# Designing a nanobody against a Cellvibrio acetyltransferase

Picture a tryptophan on a β-strand, in a site that also takes in a short helix and a few loops. That is the surface we are visiting today, on a GNAT family N-acetyltransferase from an unclassified Cellvibrio. Every structure and binding effect here is predicted, and none is measured.

Here is the target: MKIRTASLSELLILHNQIDELSPIANSDYFAERIGDKIYLALVAEIEGVLVGYKLGYWLTESIFYSWLGGVHPTHRKKGIAKQLLLEQERQVFEAGGTEVRVKSMNQFRSMLLLLIAQEYEITGTEMMQGQDIKILFSKHFNKKERANPLIRESTHEIT

And here is our starting nanobody: QVQLVESGGGLVQAGGSLRLSCAASGIISNVQEMGWYRQAPGKERELVAGIFIGNGNTYYADSVKGRFTISRDNAKNTVYLQMNSLKPEDTAVYYCAADRDLDFWWDYWGQGTQVTVSS

Modelled complex:
Amino acid sequence: MKIRTASLSELLILHNQIDELSPIANSDYFAERIGDKIYLALVAEIEGVLVGYKLGYWLTESIFYSWLGGVHPTHRKKGIAKQLLLEQERQVFEAGGTEVRVKSMNQFRSMLLLLIAQEYEITGTEMMQGQDIKILFSKHFNKKERANPLIRESTHEIT
Amino acid sequence: QVQLVESGGGLVQAGGSLRLSCAASGIISNVQEMGWYRQAPGKERELVAGIFIGNGNTYYADSVKGRFTISRDNAKNTVYLQMNSLKPEDTAVYYCAADRDLDFWWDYWGQGTQVTVSS
């Protein structure tokens, strides 16, 4: 498996193959939504076939927003989403980033589990129409890490 | 809270025109994007057009490019959909939507307005 930067047109093709994501008519949507912001577009490729993508952009010189991503239905549960996230974090850190922000929702359970496992912290929620919420996550690269013993010692504690 | 109210739907002959309006009210200062979706009976809701509030840039579904125009009135916080050269396949309930923070998910939806195009 190879992870590389890619064009927005490449991302669109893969985005529209992911059933959980609303289809996008053309790549102008990405360009207009990103505007003048500096962005990072990554794809995962297996034997020349695109199997996953991740797209984000800088909010400030130090804060990166991980906006969109997904894995092709036929290649899930192979760690592709994790590898895309780790590569995005690596490139954000090397570019001087100190924080990655992500939004998700309850229906994206695999993404929620991945974010928690990768030490993203829930920082809040945003209300949508009805009772739906957006779940806000953040990870700081220069933040002092908690010792893993607390996590292992509390693995069976549910509160 | 943001409230969205659509108007301007109705019955029109093929080849005709309609103009839909969507008025936004409430706490609207952080609305960054507005758009139109439509849903025909037995089909999924699909994008029609959108507009970014900050720079005024627009985008369209391929099926409506050249026939439909989205625009807005900054002073009234109202978005319009001018629908020209209407076809029977444009028959649907048209929904207005708004997004506060450019995160791909629409925060608020209107109740919808019926557009019916007869042959």

Numbering runs sequentially along each chain, without an antibody scheme. Replacements are always in the nanobody, and each mutant is compared with its parent, the best design so far.

## L102F and D103K

We evaluate L102F with D103K, and the pair is predicted to hurt binding. In CDR3, one enlarges a hydrophobic side chain and the other reverses a charge. Neither parent nor mutant docks convincingly, so contacts offer no explanation.

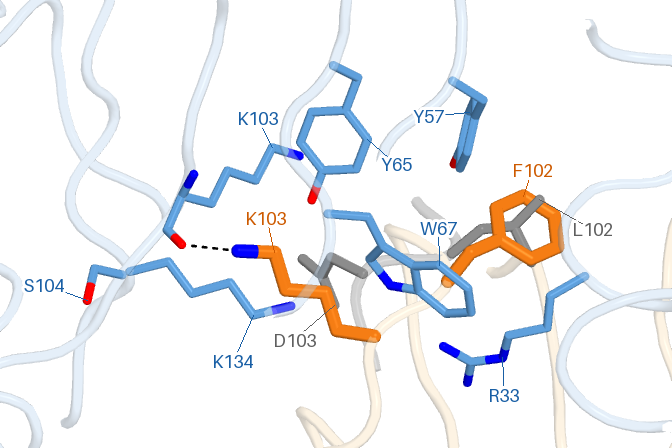
L102F and D103K near target R33, W67, K103 and K134, with old side chains gray, new ones orange and target residues blue. In every panel, a dashed line is a polar contact in that particular model; only those that persist from model to model count as bonds in the text.

## D107Y

Let's talk about D107Y. It hurts predicted binding. A CDR3 carboxylate becomes an aromatic ring, but there is still no dependable pose to interpret.

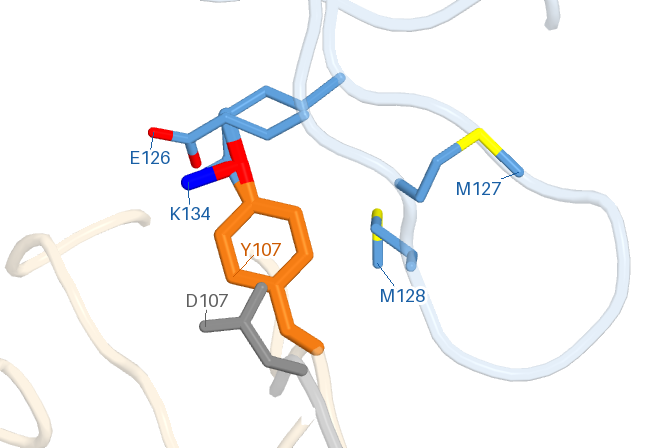
D107Y with target E126, M127, M128 and K134.

## D107G

The D107G mutant is built from the same parent, and it is predicted to be the weaker binder. Its placement is also uncertain, but neither adding bulk nor removing the side chain improves on aspartate.

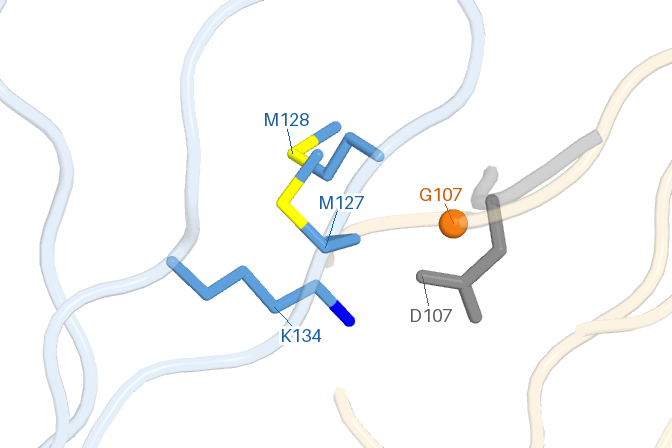
D107G with target M127, M128 and K134.

## E33L and Y59W

After E33L and Y59W, the binder shows a large gain in predicted affinity. A credible pose now appears. L33 in CDR1 packs against target I24, while W59 in CDR2 lies against target P23 and I24 and hydrogen-bonds to the P23 backbone.

Plausibly, this hydrophobic loop prefers leucine to a charged glutamate and welcomes the broader ring. We cannot divide the credit, and both replacements go into the new parent.

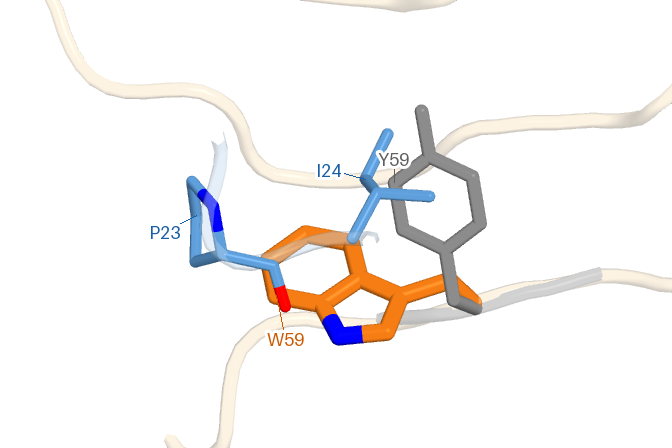
Y59W with target P23 and I24, the old binder laid onto the new pose.

## D101E

Our note on D101E is that it makes modelled binding much worse. The parent's D101, in CDR3, forms salt bridges with target R33, K103 and K134, and its backbone hydrogen-bonds to target W67. Glutamate keeps the charge, yet the pose becomes unreliable. One extra methylene may be too much for this basic cluster.

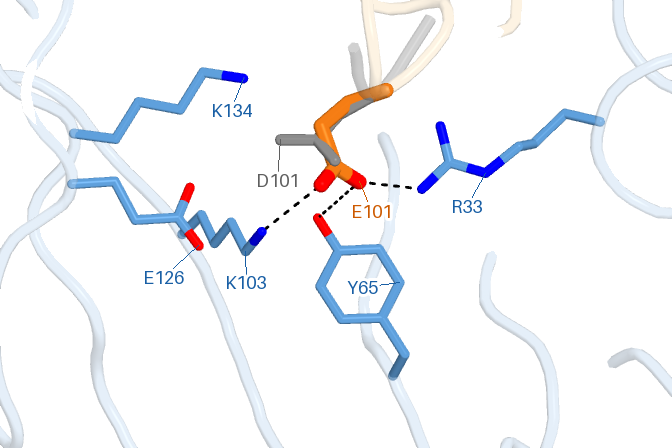
D101E with target R33, Y65, K103, E126 and K134.

## D101W

The predicted effect of D101W is that binding gets much weaker. Again the pose dissolves into uncertainty. Tryptophan is bulky and cannot form salt bridges, so both size and charge probably count against it.

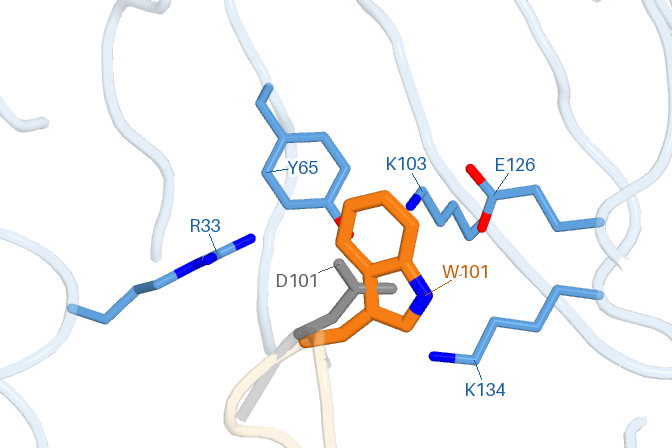
D101W, laid onto the parent's pose, with target R33, Y65, K103, E126 and K134.

## Y108N

We evaluate Y108N, which hurts predicted binding badly. In the parent, this CDR3 tyrosine only grazes target M127 and Q129, yet the mutant has no trustworthy placement. Such light contact doesn't explain the loss; perhaps the ring supports the loop's shape.

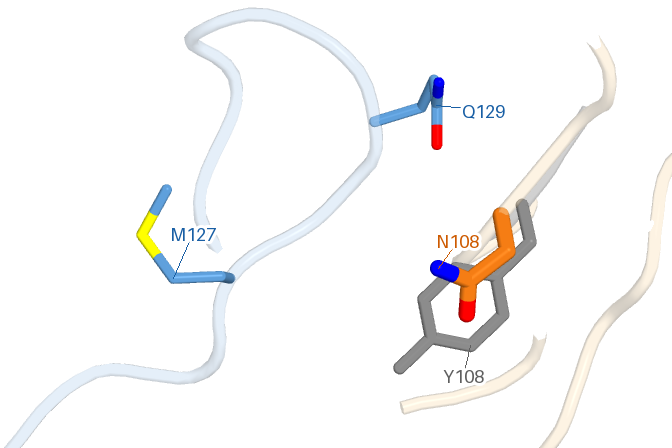
Y108N with target M127 and Q129.

## G50W and F52K

Let's take G50W with F52K. Together they greatly weaken predicted binding. In the parent's CDR2, G50 just brushes target I24, and F52 rests against I24, Y29 and E32. The mutant finds no settled pose. Tryptophan may crowd the interface, or lysine may be a poor substitute for the ring.

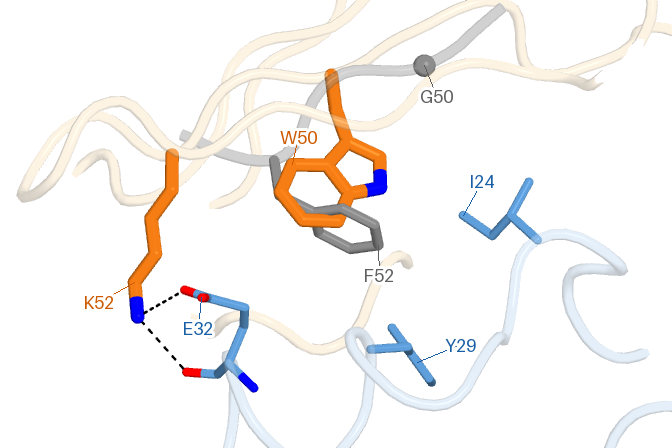
G50W and F52K with target I24, Y29 and E32.

## F52I and D103E

The mutant carrying F52I and D103E is, by prediction, a far weaker binder than its parent. Isoleucine replaces the flat ring against target I24, Y29 and E32, and glutamate lengthens the acid that pairs with target K134. No reliable pose survives. Shape may matter at either position, but we cannot tell which.

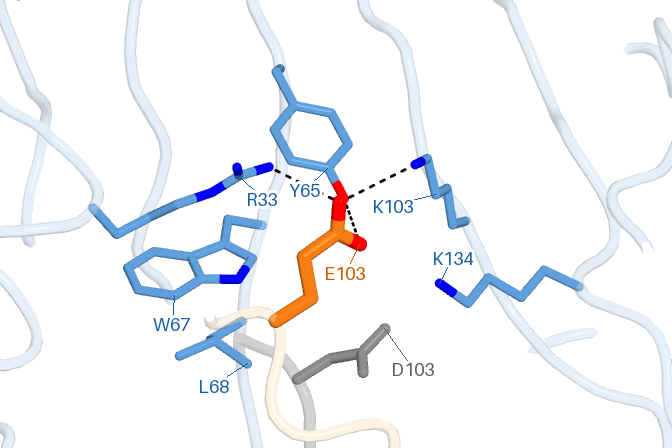
D103E with target R33, Y65, W67, L68, K103 and K134.

## N55S

After N55S, the binder shows a gain in computed affinity. In CDR2, asparagine both hydrogen-bonds to target E32 and presses against it. Serine keeps just the hydrogen bond, which suggests that a smaller donor fits more comfortably. S55 is carried forward.

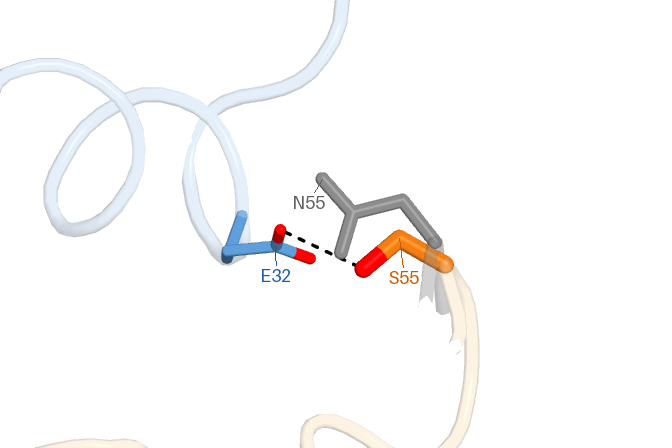
N55S with target E32.

## Y108F

For Y108F, the annotation reads: better predicted binding. Where tyrosine skimmed target M127 and Q129, phenylalanine packs against M128, and the binder's neighboring W109 gains a backbone hydrogen bond to Q129.

Set this beside the asparagine result: the ring seems useful, while losing the hydroxyl may let it settle against methionine. This mutant becomes the parent.

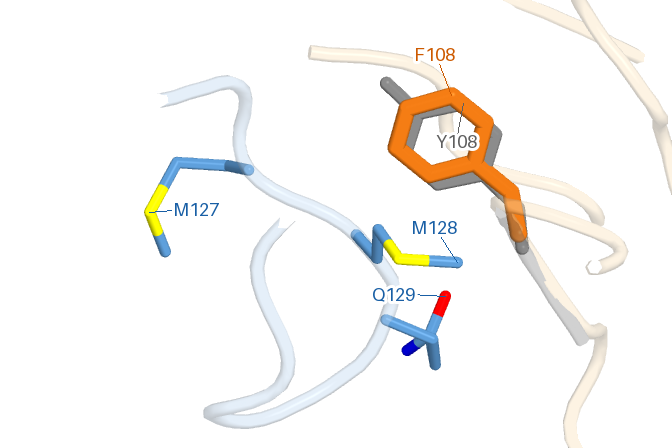
Y108F with target M127, M128 and Q129.

## D101E on the updated parent

The predicted effect of D101E in this background is much weaker binding. This time we have a pose to inspect. Glutamate keeps the salt bridges to target R33 and K103 but loses K134, and the binder's L102 comes away from target W67.

New hydrogen bonds, from E101 to target Y65 and from binder N57 to target D28, apparently do not compensate. Aspartate's shorter reach seems to suit the whole cluster.

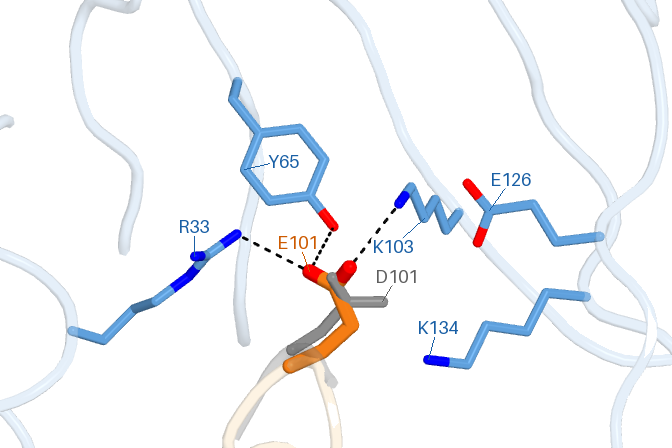
D101E with target R33, Y65, K103, E126 and K134.

## N57L

We evaluate N57L, and it hurts modelled binding. This CDR2 residue trades a hydrogen bond to target E32 for packing against D28. Binder F52 picks up contact with target Y29, and the S55 backbone bonds to E32, but a greasy side chain probably remains a poor partner for these acids.

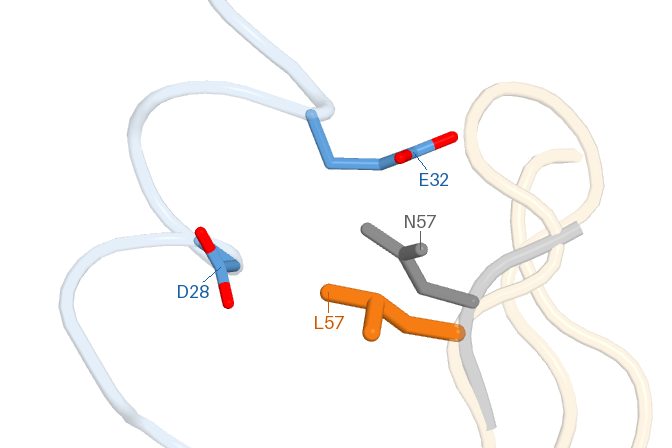
N57L with target D28 and E32.

## D107N

Let's talk about D107N. It is predicted to hurt binding severely. Aspartate forms a salt bridge with target K134 and packs against M128; asparagine retains only the backbone hydrogen bond to Q129. The binder's R100 also loses its salt bridge to target E126 and its hydrogen bond to the M127 backbone.

Although D107 sits near the like-charged E126, its charge appears to hold this network together. That would fit the earlier tyrosine and glycine results too.

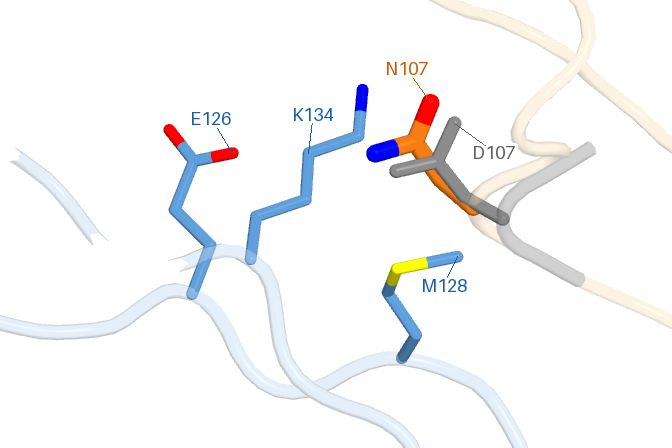
D107N with target E126, M128 and K134.

## F52Y and D101E

We build F52Y with D101E from the parent, and it is predicted to be much the weaker binder. Y52 still touches target E32 but leaves I24. E101 again misses target K134, and binder W109 loses its backbone bond to Q129. Since D101E is costly by itself, we cannot judge tyrosine separately.

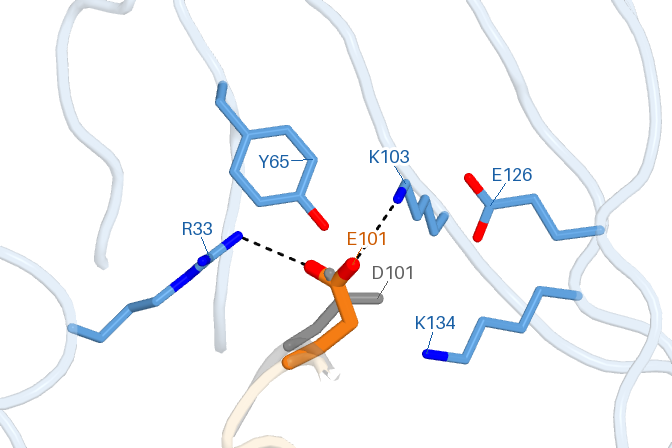
D101E with target R33, Y65, K103, E126 and K134.

## The final design

The best design carries E33L, N55S, Y59W and Y108F. It is predicted to bind far better than the start, with moderate confidence in the interface.

Here is its sequence: QVQLVESGGGLVQAGGSLRLSCAASGIISNVQLMGWYRQAPGKERELVAGIFIGSGNTWYADSVKGRFTISRDNAKNTVYLQMNSLKPEDTAVYYCAADRDLDFWWDFWGQGTQVTVSS

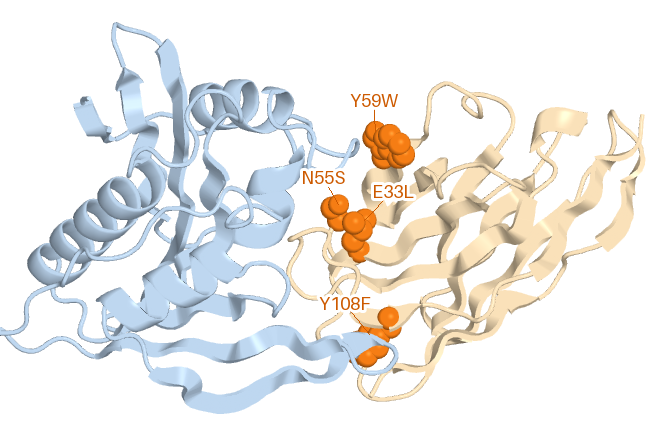
The final complex, with the target pale blue, the binder pale orange and the changed side chains as orange spheres.

## What this target wants

The predictions favor hydrophobic cover for target I24, supplied by binder L33, L47, F52, W59 and F104. Beside target E32, they favor polar donors: serine at 55 and asparagine at 57.

In CDR3, they favor aspartate at 101, facing target R33, K103 and K134, and at 107, facing K134. Phenylalanine suits 108, against target M128. Binder D103 also pairs with K134, R100 pairs with E126, and W105 packs around target M105 and F108, though none of these is tested alone.

The changes to avoid, on these predictions, are lengthening D101, neutralizing D101 or D107, putting leucine at 57, and giving up the ring at 108.